A tyrosine on a strand of the target, a CobB/CobQ-like glutamine amidotransferase domain-containing protein, marked one side of a site lined with leucines and phenylalanines. An 85-residue minibinder covered this site, mainly with its second and third helices. All structures and binding effects described here were computed, not measured.

Target sequence: MVAVAGGAAFTFSYAEHTELLTAAGARVVPFDPLRDERLPEGTGGLVIGGGFPEVYAPELSANEPLREAVAELAASGAPIAAECAGLLYLARSLDGEPMCGVLTAEARMSERLTLGYREAVAISDTALAAAGTRVRGHEFHRTTIVPGAGAEPAWGLVHPERRTEGFAQGNVHASYLHVHWASVPGAASRFADRCVSPAR

Starting binder sequence: GDVTFPFYGPPELRELFTLKGEDAEVLKRLAREEELDAVRAMRFVYALAAEQHPEHAEEIFAQRDRNAAAGVDYSDVLDIVYADN

A model of the two together, with the target as the first chain:
Amino acid sequence: MVAVAGGAAFTFSYAEHTELLTAAGARVVPFDPLRDERLPEGTGGLVIGGGFPEVYAPELSANEPLREAVAELAASGAPIAAECAGLLYLARSLDGEPMCGVLTAEARMSERLTLGYREAVAISDTALAAAGTRVRGHEFHRTTIVPGAGAEPAWGLVHPERRTEGFAQGNVHASYLHVHWASVPGAASRFADRCVSPAR
Amino acid sequence: GDVTFPFYGPPELRELFTLKGEDAEVLKRLAREEELDAVRAMRFVYALAAEQHPEHAEEIFAQRDRNAAAGVDYSDVLDIVYADN
Repeated sequence: MVAVAGGAAFTFSYAEHTELLTAAGARVVPFDPLRDERLPEGTGGLVIGGGFPEVYAPELSANEPLREAVAELAASGAPIAAECAGLLYLARSLDGEPMCGVLTAEARMSERLTLGYREAVAISDTALAAAGTRVRGHEFHRTTIVPGAGAEPAWGLVHPERRTEGFAQGNVHASYLHVHWASVPGAASRFADRCVSPAR
Repeated sequence: GDVTFPFYGPPELRELFTLKGEDAEVLKRLAREEELDAVRAMRFVYALAAEQHPEHAEEIFAQRDRNAAAGVDYSDVLDIVYADN
């Protein structure tokens, strides 16, 4: 079962992710990080998409039971796919407010709007893509995160500039890059196959 | 200066689609660099409006979804994003 973050903090549409995961045979259950103190029962994978977590950073931070549940899920080896707002939520902090602490990275608001298309390649096998997989996506945010890439990056960006970006640690895949999963062969199936089985 | 974009919805939402000039310039540059069509350009207009007015983000995205379902023609947005400065 895959939990999908929603609510006021994660307001970008997740219909594409839900449709693709459902077609891959996963049961998808939404939850609201501003209100729910626990992940849905039986959560074996987590998807956190776009939104405005910087607006709700104090409220997200105050929901300590959920932040701990997300960190425990990451530590268990369950796959987590986080894009943009999801990346910030998994960081150690956002504007000094503690977040989930899955990633050893600090995020903060920036004055500069980052808006642009990107071309990227998966440098290693990740929860979303096999090594060598090429993708297109975009960045849309007004934040910075330091470091901007982990020891295992989510992506190697090749357009407009060559650099590493984001985090691919264990089955956690976290990045600023909004990627259309329909354009990545087998991404939803690959993610679903890595989910923790509820056989017990 | 600030730039007012088409919003294709009820008049009370009109003010939400006046974007800061520096943000509008970033979008105009992106549109020219990537040859954005009207739908892709308008998607970013909705996103920027929601960022400027987070308390209205749900309403803004609901209007986007209604307009998409209705097949609204966004071509007027191209007059703005491709305007010579």

That tyrosine was the target's Tyr117. Every mutation was made in the binder, and each variant was compared with the parent sequence, meaning the best design up to that point.

## Variant 1: E34Q

E34Q, in helix 2, scored below the parent sequence. Glu34 had rested against the target's Tyr117, and with the neutral amide in its place no reliable binding pose was predicted. That contact alone did not explain the loss.

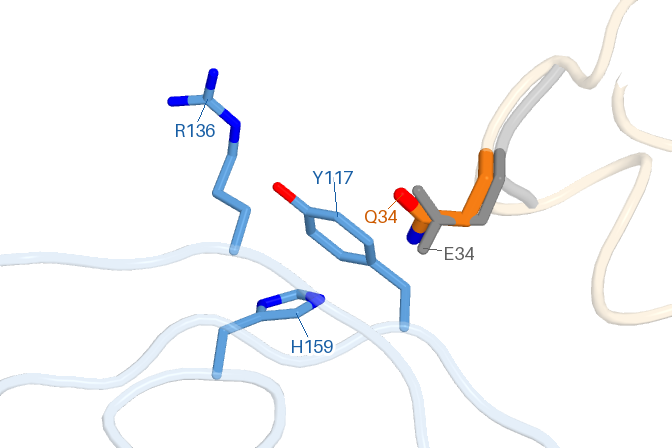
E34Q, with the old side chain in gray, the new in orange, and the target's Tyr117, Arg136 and His159 in blue. Each close-up shows one of several predicted models, with close polar atoms joined by dashes; some don't hold up in repeat predictions, and the text doesn't count them.

## Variant 2: A47L

A47L, in helix 3, was favored by the calculation and carried forward. Like alanine, leucine lay against the target's Phe140, and it probably covered the ring better. Around the target's Tyr117, the binder's Arg43 gained a hydrogen bond, Arg40 switched to a backbone hydrogen bond, and Leu30 and Glu34 lost contact.

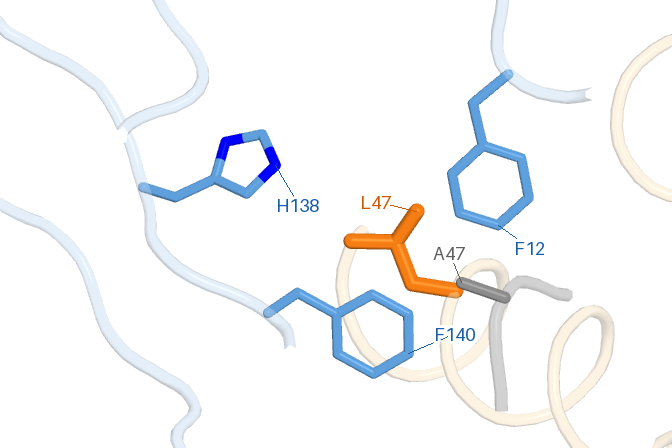
A47L beside the target's Phe12, His138 and Phe140.

## Variant 3: L36V

L36V scored level with the parent sequence and was not kept. This loop residue largely withdrew from the target's Tyr117, while the binder's Phe44 reached the target's Phe140. The loop contact seemed dispensable, or else was compensated.

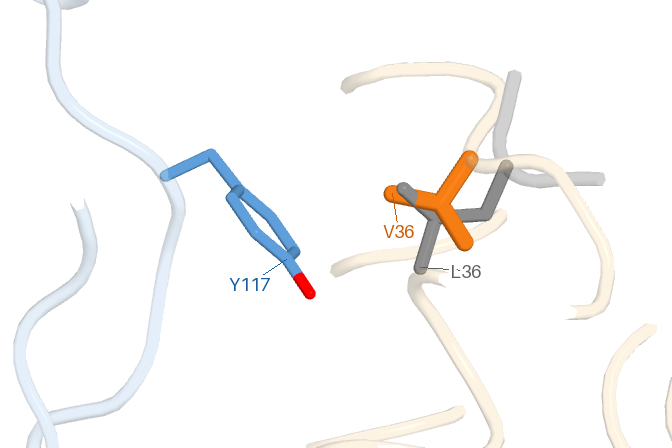
L36V beside the target's Tyr117.

## Variant 4: D23W

The calculation strongly disfavored D23W. In helix 2, Asp23 had touched the target's Leu113 and formed a salt bridge with its Arg142. Tryptophan gave no dependable pose, plausibly because it removed the charge pair and added considerable bulk.

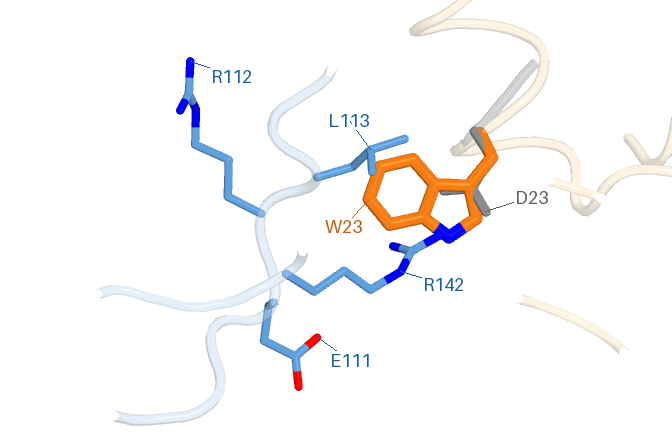
D23W laid onto the parent's pose, near the target's Leu113 and Arg142.

## Variant 5: E51D

E51D, in helix 3, scored below the parent sequence. Aspartate kept the salt bridge to the target's Arg142 and the contact with its Phe140, and stayed near its like-charged Glu54. Being one methylene shorter, it no longer reached the target's Phe52, which may have been the cost.

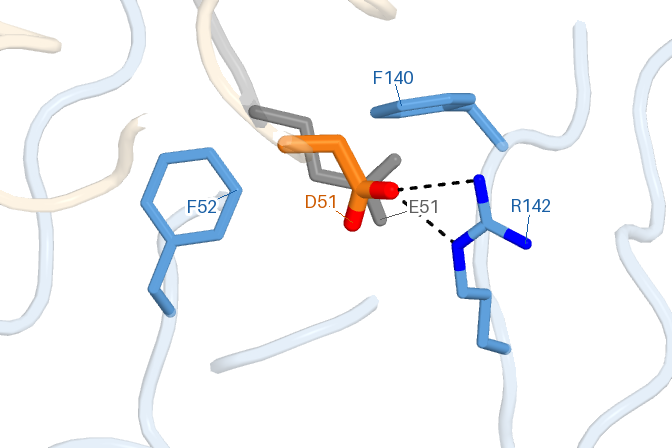
E51D among the target's Phe52, Phe140 and Arg142.

## Variant 6: L48A

L48A fell far below the parent sequence. From helix 3, Leu48 had contacted the target's Leu113 and Phe140, whereas alanine only grazed Phe140. The binder's Val26 also came away from the target's Leu113 and Leu115, suggesting that the truncation loosened the whole hydrophobic patch.

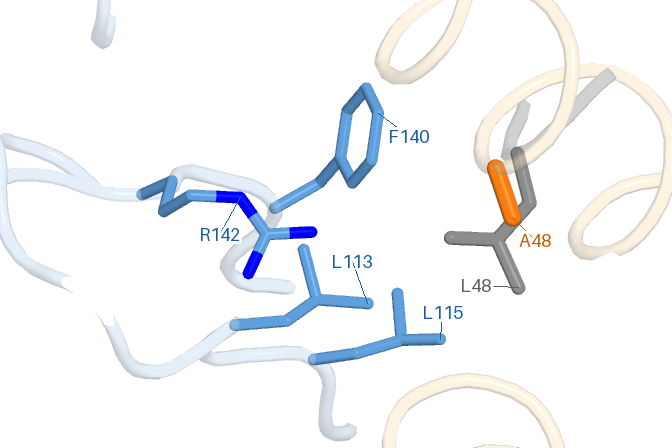
L48A with the target's Leu113, Leu115 and Phe140.

## Variant 7: L27R

L27R, in helix 2, was heavily disfavored. Leu27 had only brushed the target's Leu115, yet the arginine variant could not be placed with confidence. A charge may have been poorly tolerated beside that nonpolar surface, or the leucine may have supported the binder's own fold.

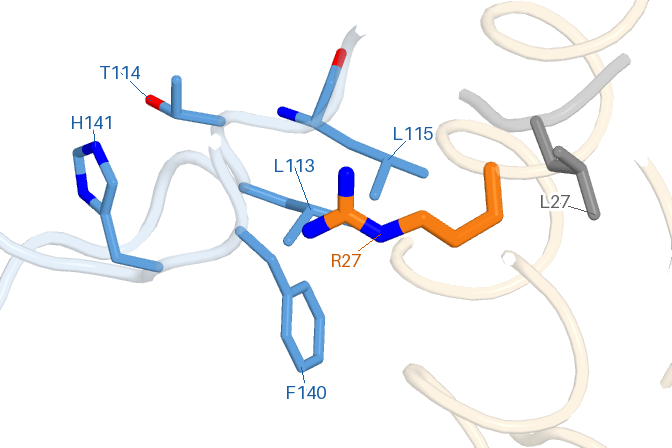
L27R laid onto the parent's pose, near the target's Leu113, Leu115 and Phe140.

## Variant 8: F44L

With F44L, the design scored below the parent sequence. The helix 3 phenylalanine had spanned the target's Leu115, Gly116, Tyr117 and His138, while leucine reached only Leu115. The binder's Arg40 also lost its hold on Tyr117. A broad ring appeared to suit this stretch of strands better.

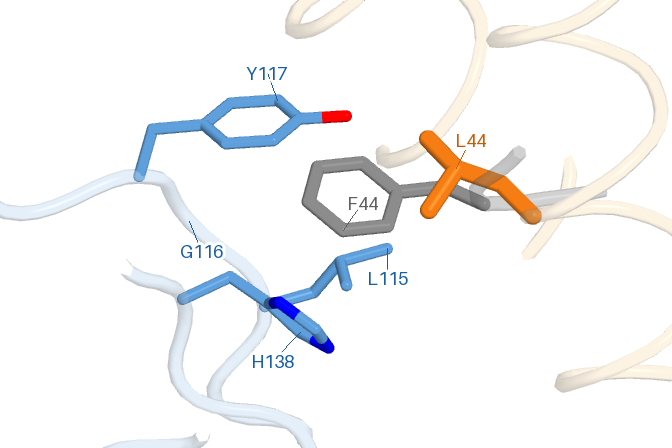
F44L against the target's Leu115, Gly116, Tyr117 and His138.

## Variant 9: A50V

A50V, in helix 3, was strongly disfavored by the calculation. Valine pressed on the target's Phe52, which alanine had scarcely met, but the pose shifted and the binder's Asp23 lost its salt bridge to the target's Arg142. There was probably too little room for a branched side chain.

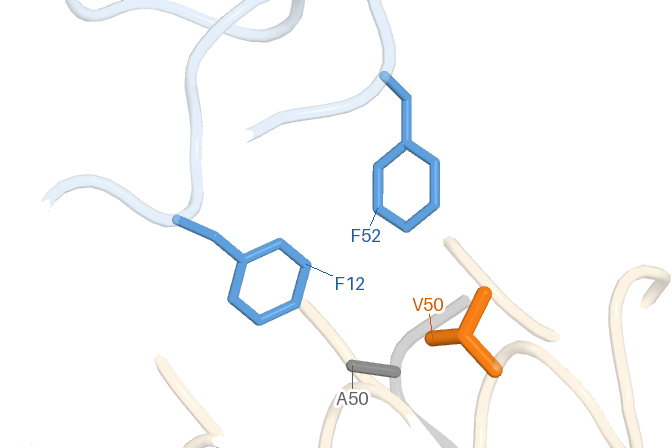
A50V beside the target's Phe12 and Phe52.

## Variant 10: V26D

V26D scored above the parent sequence and was carried forward with A47L. In helix 2, valine had sat against the target's Leu113 and Leu115, which aspartate hardly touched. Meanwhile the binder's Arg43 and Phe44 gained contact with the target's His138 and Phe140, respectively. Helix 3 may have seated better, but the contacts at position 26 did not explain the gain.

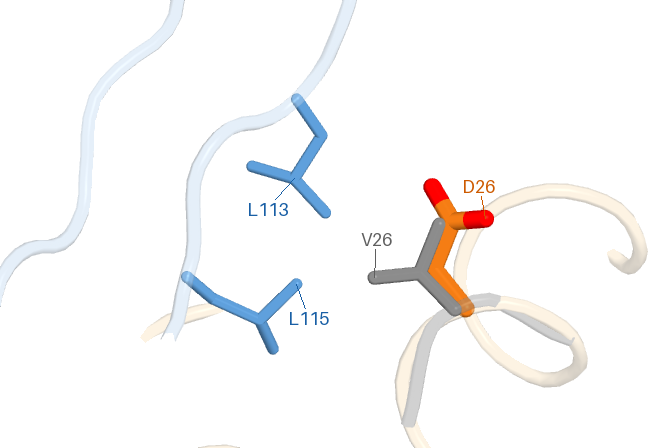
V26D beside the target's Leu113 and Leu115.

## Variant 11: E34R

E34R scored far below the parent sequence. Glu34 had by now been hydrogen-bonded to the target's His159, whereas arginine only skimmed that histidine and the adjacent Pro160. The lost bond and reversed charge could both have contributed, as could lost packing at the binder's Asp23 and Arg43.

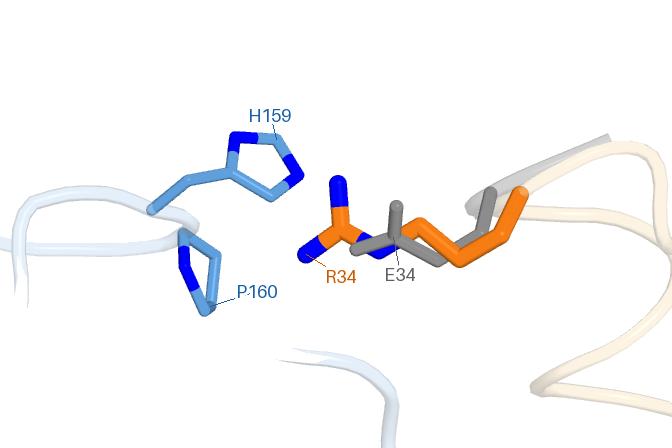
E34R near the target's His159 and Pro160.

## Variant 12: A57I

The calculation heavily disfavored A57I, in helix 4. Alanine had made only glancing contact with the target's Thr11. Isoleucine engaged both that residue and the target's Phe52, while the binder's Arg43 left the target's His138. The added bulk may have disturbed the fit elsewhere.

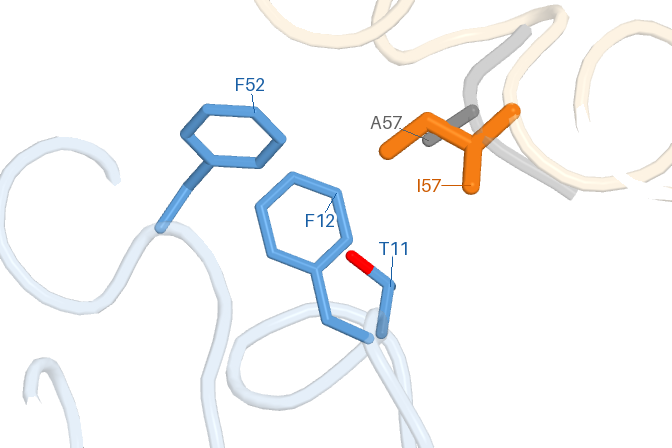
A57I with the target's Thr11, Phe12 and Phe52.

## Variant 13: E34Q

E34Q, this time on the V26D+A47L background, was favored and joined the parent sequence. Glutamine exchanged the hydrogen bond to the target's His159 for one to the backbone of its Tyr117, and lay against that tyrosine. An amide can donate a hydrogen bond where a carboxylate cannot. Since the same mutation was disfavored in variant 1, any such benefit apparently depended on the intervening mutations.

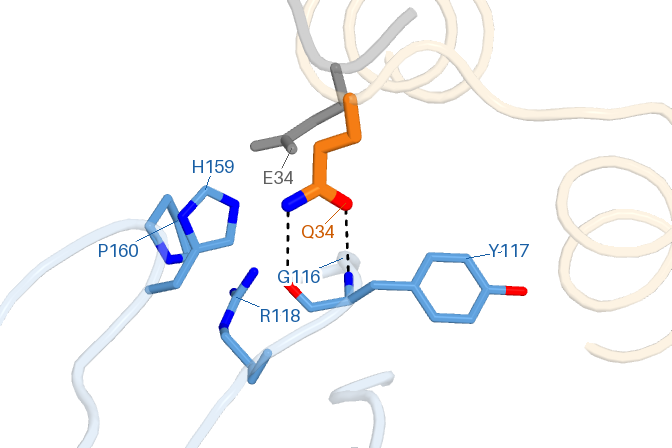
E34Q with the target's Gly116, Tyr117, Arg118 and His159.

## Variant 14: L27Q

L27Q came out far below the parent sequence. Leucine's marginal contact with the target's Leu115 did not explain why no reliable pose remained. With neutral glutamine faring like arginine, the loss of a hydrophobic side chain seemed a likelier cause than charge.

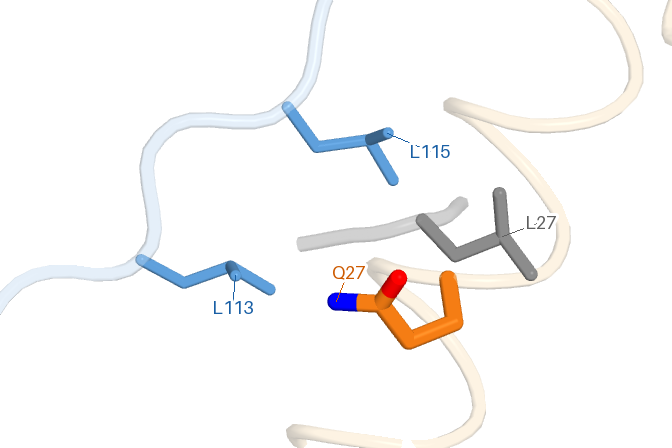
L27Q near the target's Leu113 and Leu115.

## Variant 15: F61V

F61V, in helix 4, was neither favored nor disfavored, so Phe61 stayed. Valine kept contact with the target's Phe12 but not its Thr11. The binder's Ala50 also reached that phenylalanine, perhaps offsetting the loss.

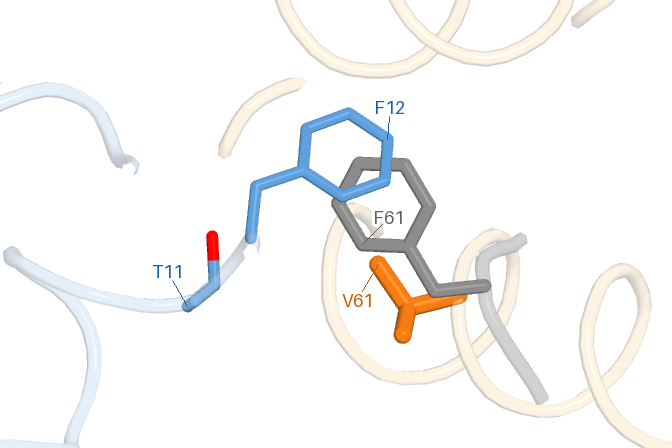
F61V beside the target's Thr11 and Phe12.

## Variant 16: F61W

F61W scored about even with the parent sequence and was not adopted. Tryptophan preserved the contacts with the target's Thr11 and Phe12 and added hydrogen bonding to the threonine, including its backbone. Such bonding may simply have replaced bonding to water.

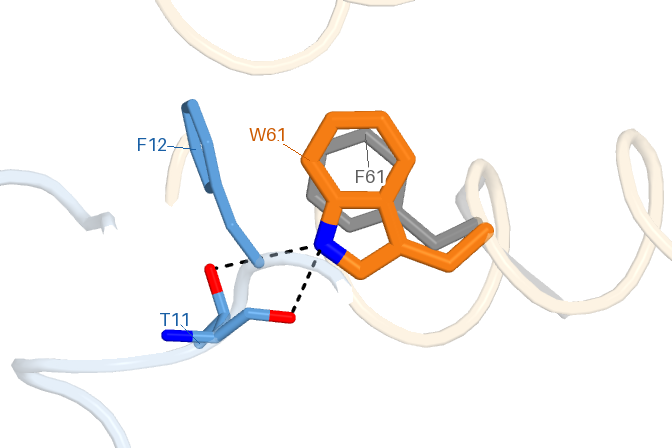
F61W beside the target's Thr11 and Phe12.

## Variant 17: R40H

R40H, in helix 3, was disfavored by the calculation. Histidine retained both the backbone hydrogen bond and the packing with the target's Tyr117, so the local contacts offered no explanation. Farther away, the binder's Asp23 lost touch with the target's Leu113.

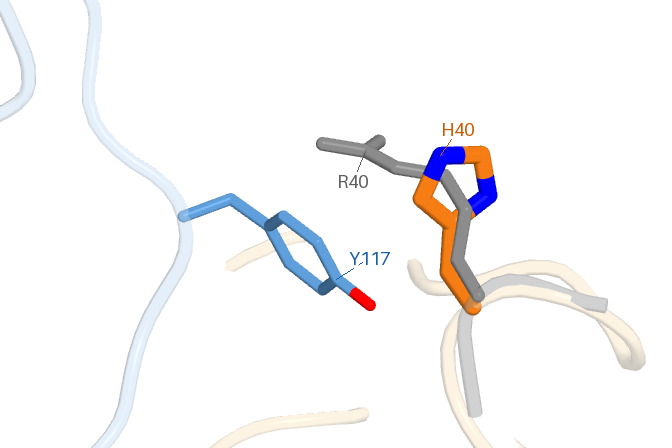
R40H beside the target's Tyr117.

## Variant 18: Q34M

Q34M scored far below the parent sequence. Methionine still lay against the target's Tyr117 but made no hydrogen bond to its backbone. The pose moved, and the binder's Leu36 and Arg40 left the tyrosine, suggesting that the amide had helped hold this end in place.

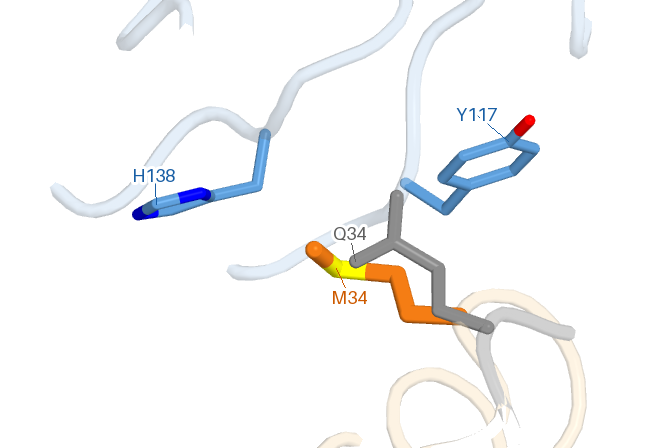
Q34M with the target's Tyr117 and His138, the old binder laid onto the new pose.

## The resulting design

The best design overall was V26D+E34Q+A47L. It scored far above the start, and its interface was predicted with confidence.

Final binder sequence: GDVTFPFYGPPELRELFTLKGEDAEDLKRLAREQELDAVRAMRFVYLLAAEQHPEHAEEIFAQRDRNAAAGVDYSDVLDIVYADN

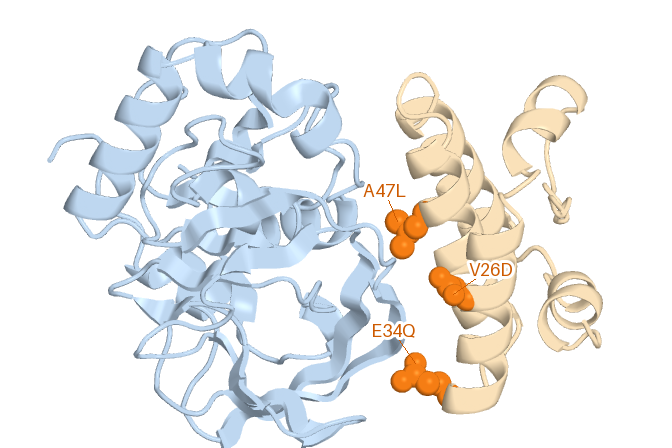
The final complex, with the target in pale blue, the binder in pale orange, and the side chains of V26D+E34Q+A47L as orange spheres.

## What this target wanted from a binder

The predictions favored a hydrophobic center on the binder's helix 3: an aromatic ring at 44 across the target's strands, and leucines at 47 and 48 against its Phe140. They also favored acids at binder positions 23 and 51, paired with the target's Arg142, with glutamate's longer reach preferred at 51.

Around the target's Tyr117, the preferred binder residues were arginine at 40 and a hydrogen-bonding side chain at 34, with Arg43 also contacting the tyrosine. Glutamine was preferred at 34 only in the design already carrying Leu47 and Asp26, the latter favored despite little direct contact.

The calculations argued against polar replacements for the binder's Leu27, tryptophan at 23, arginine or methionine at 34, and smaller residues at 44 or 48. Branched side chains in place of Ala50 or Ala57 were strongly disfavored even though they added local contact. Binder positions 36 and 61 tolerated the mutations tried, with no predicted gain in binding.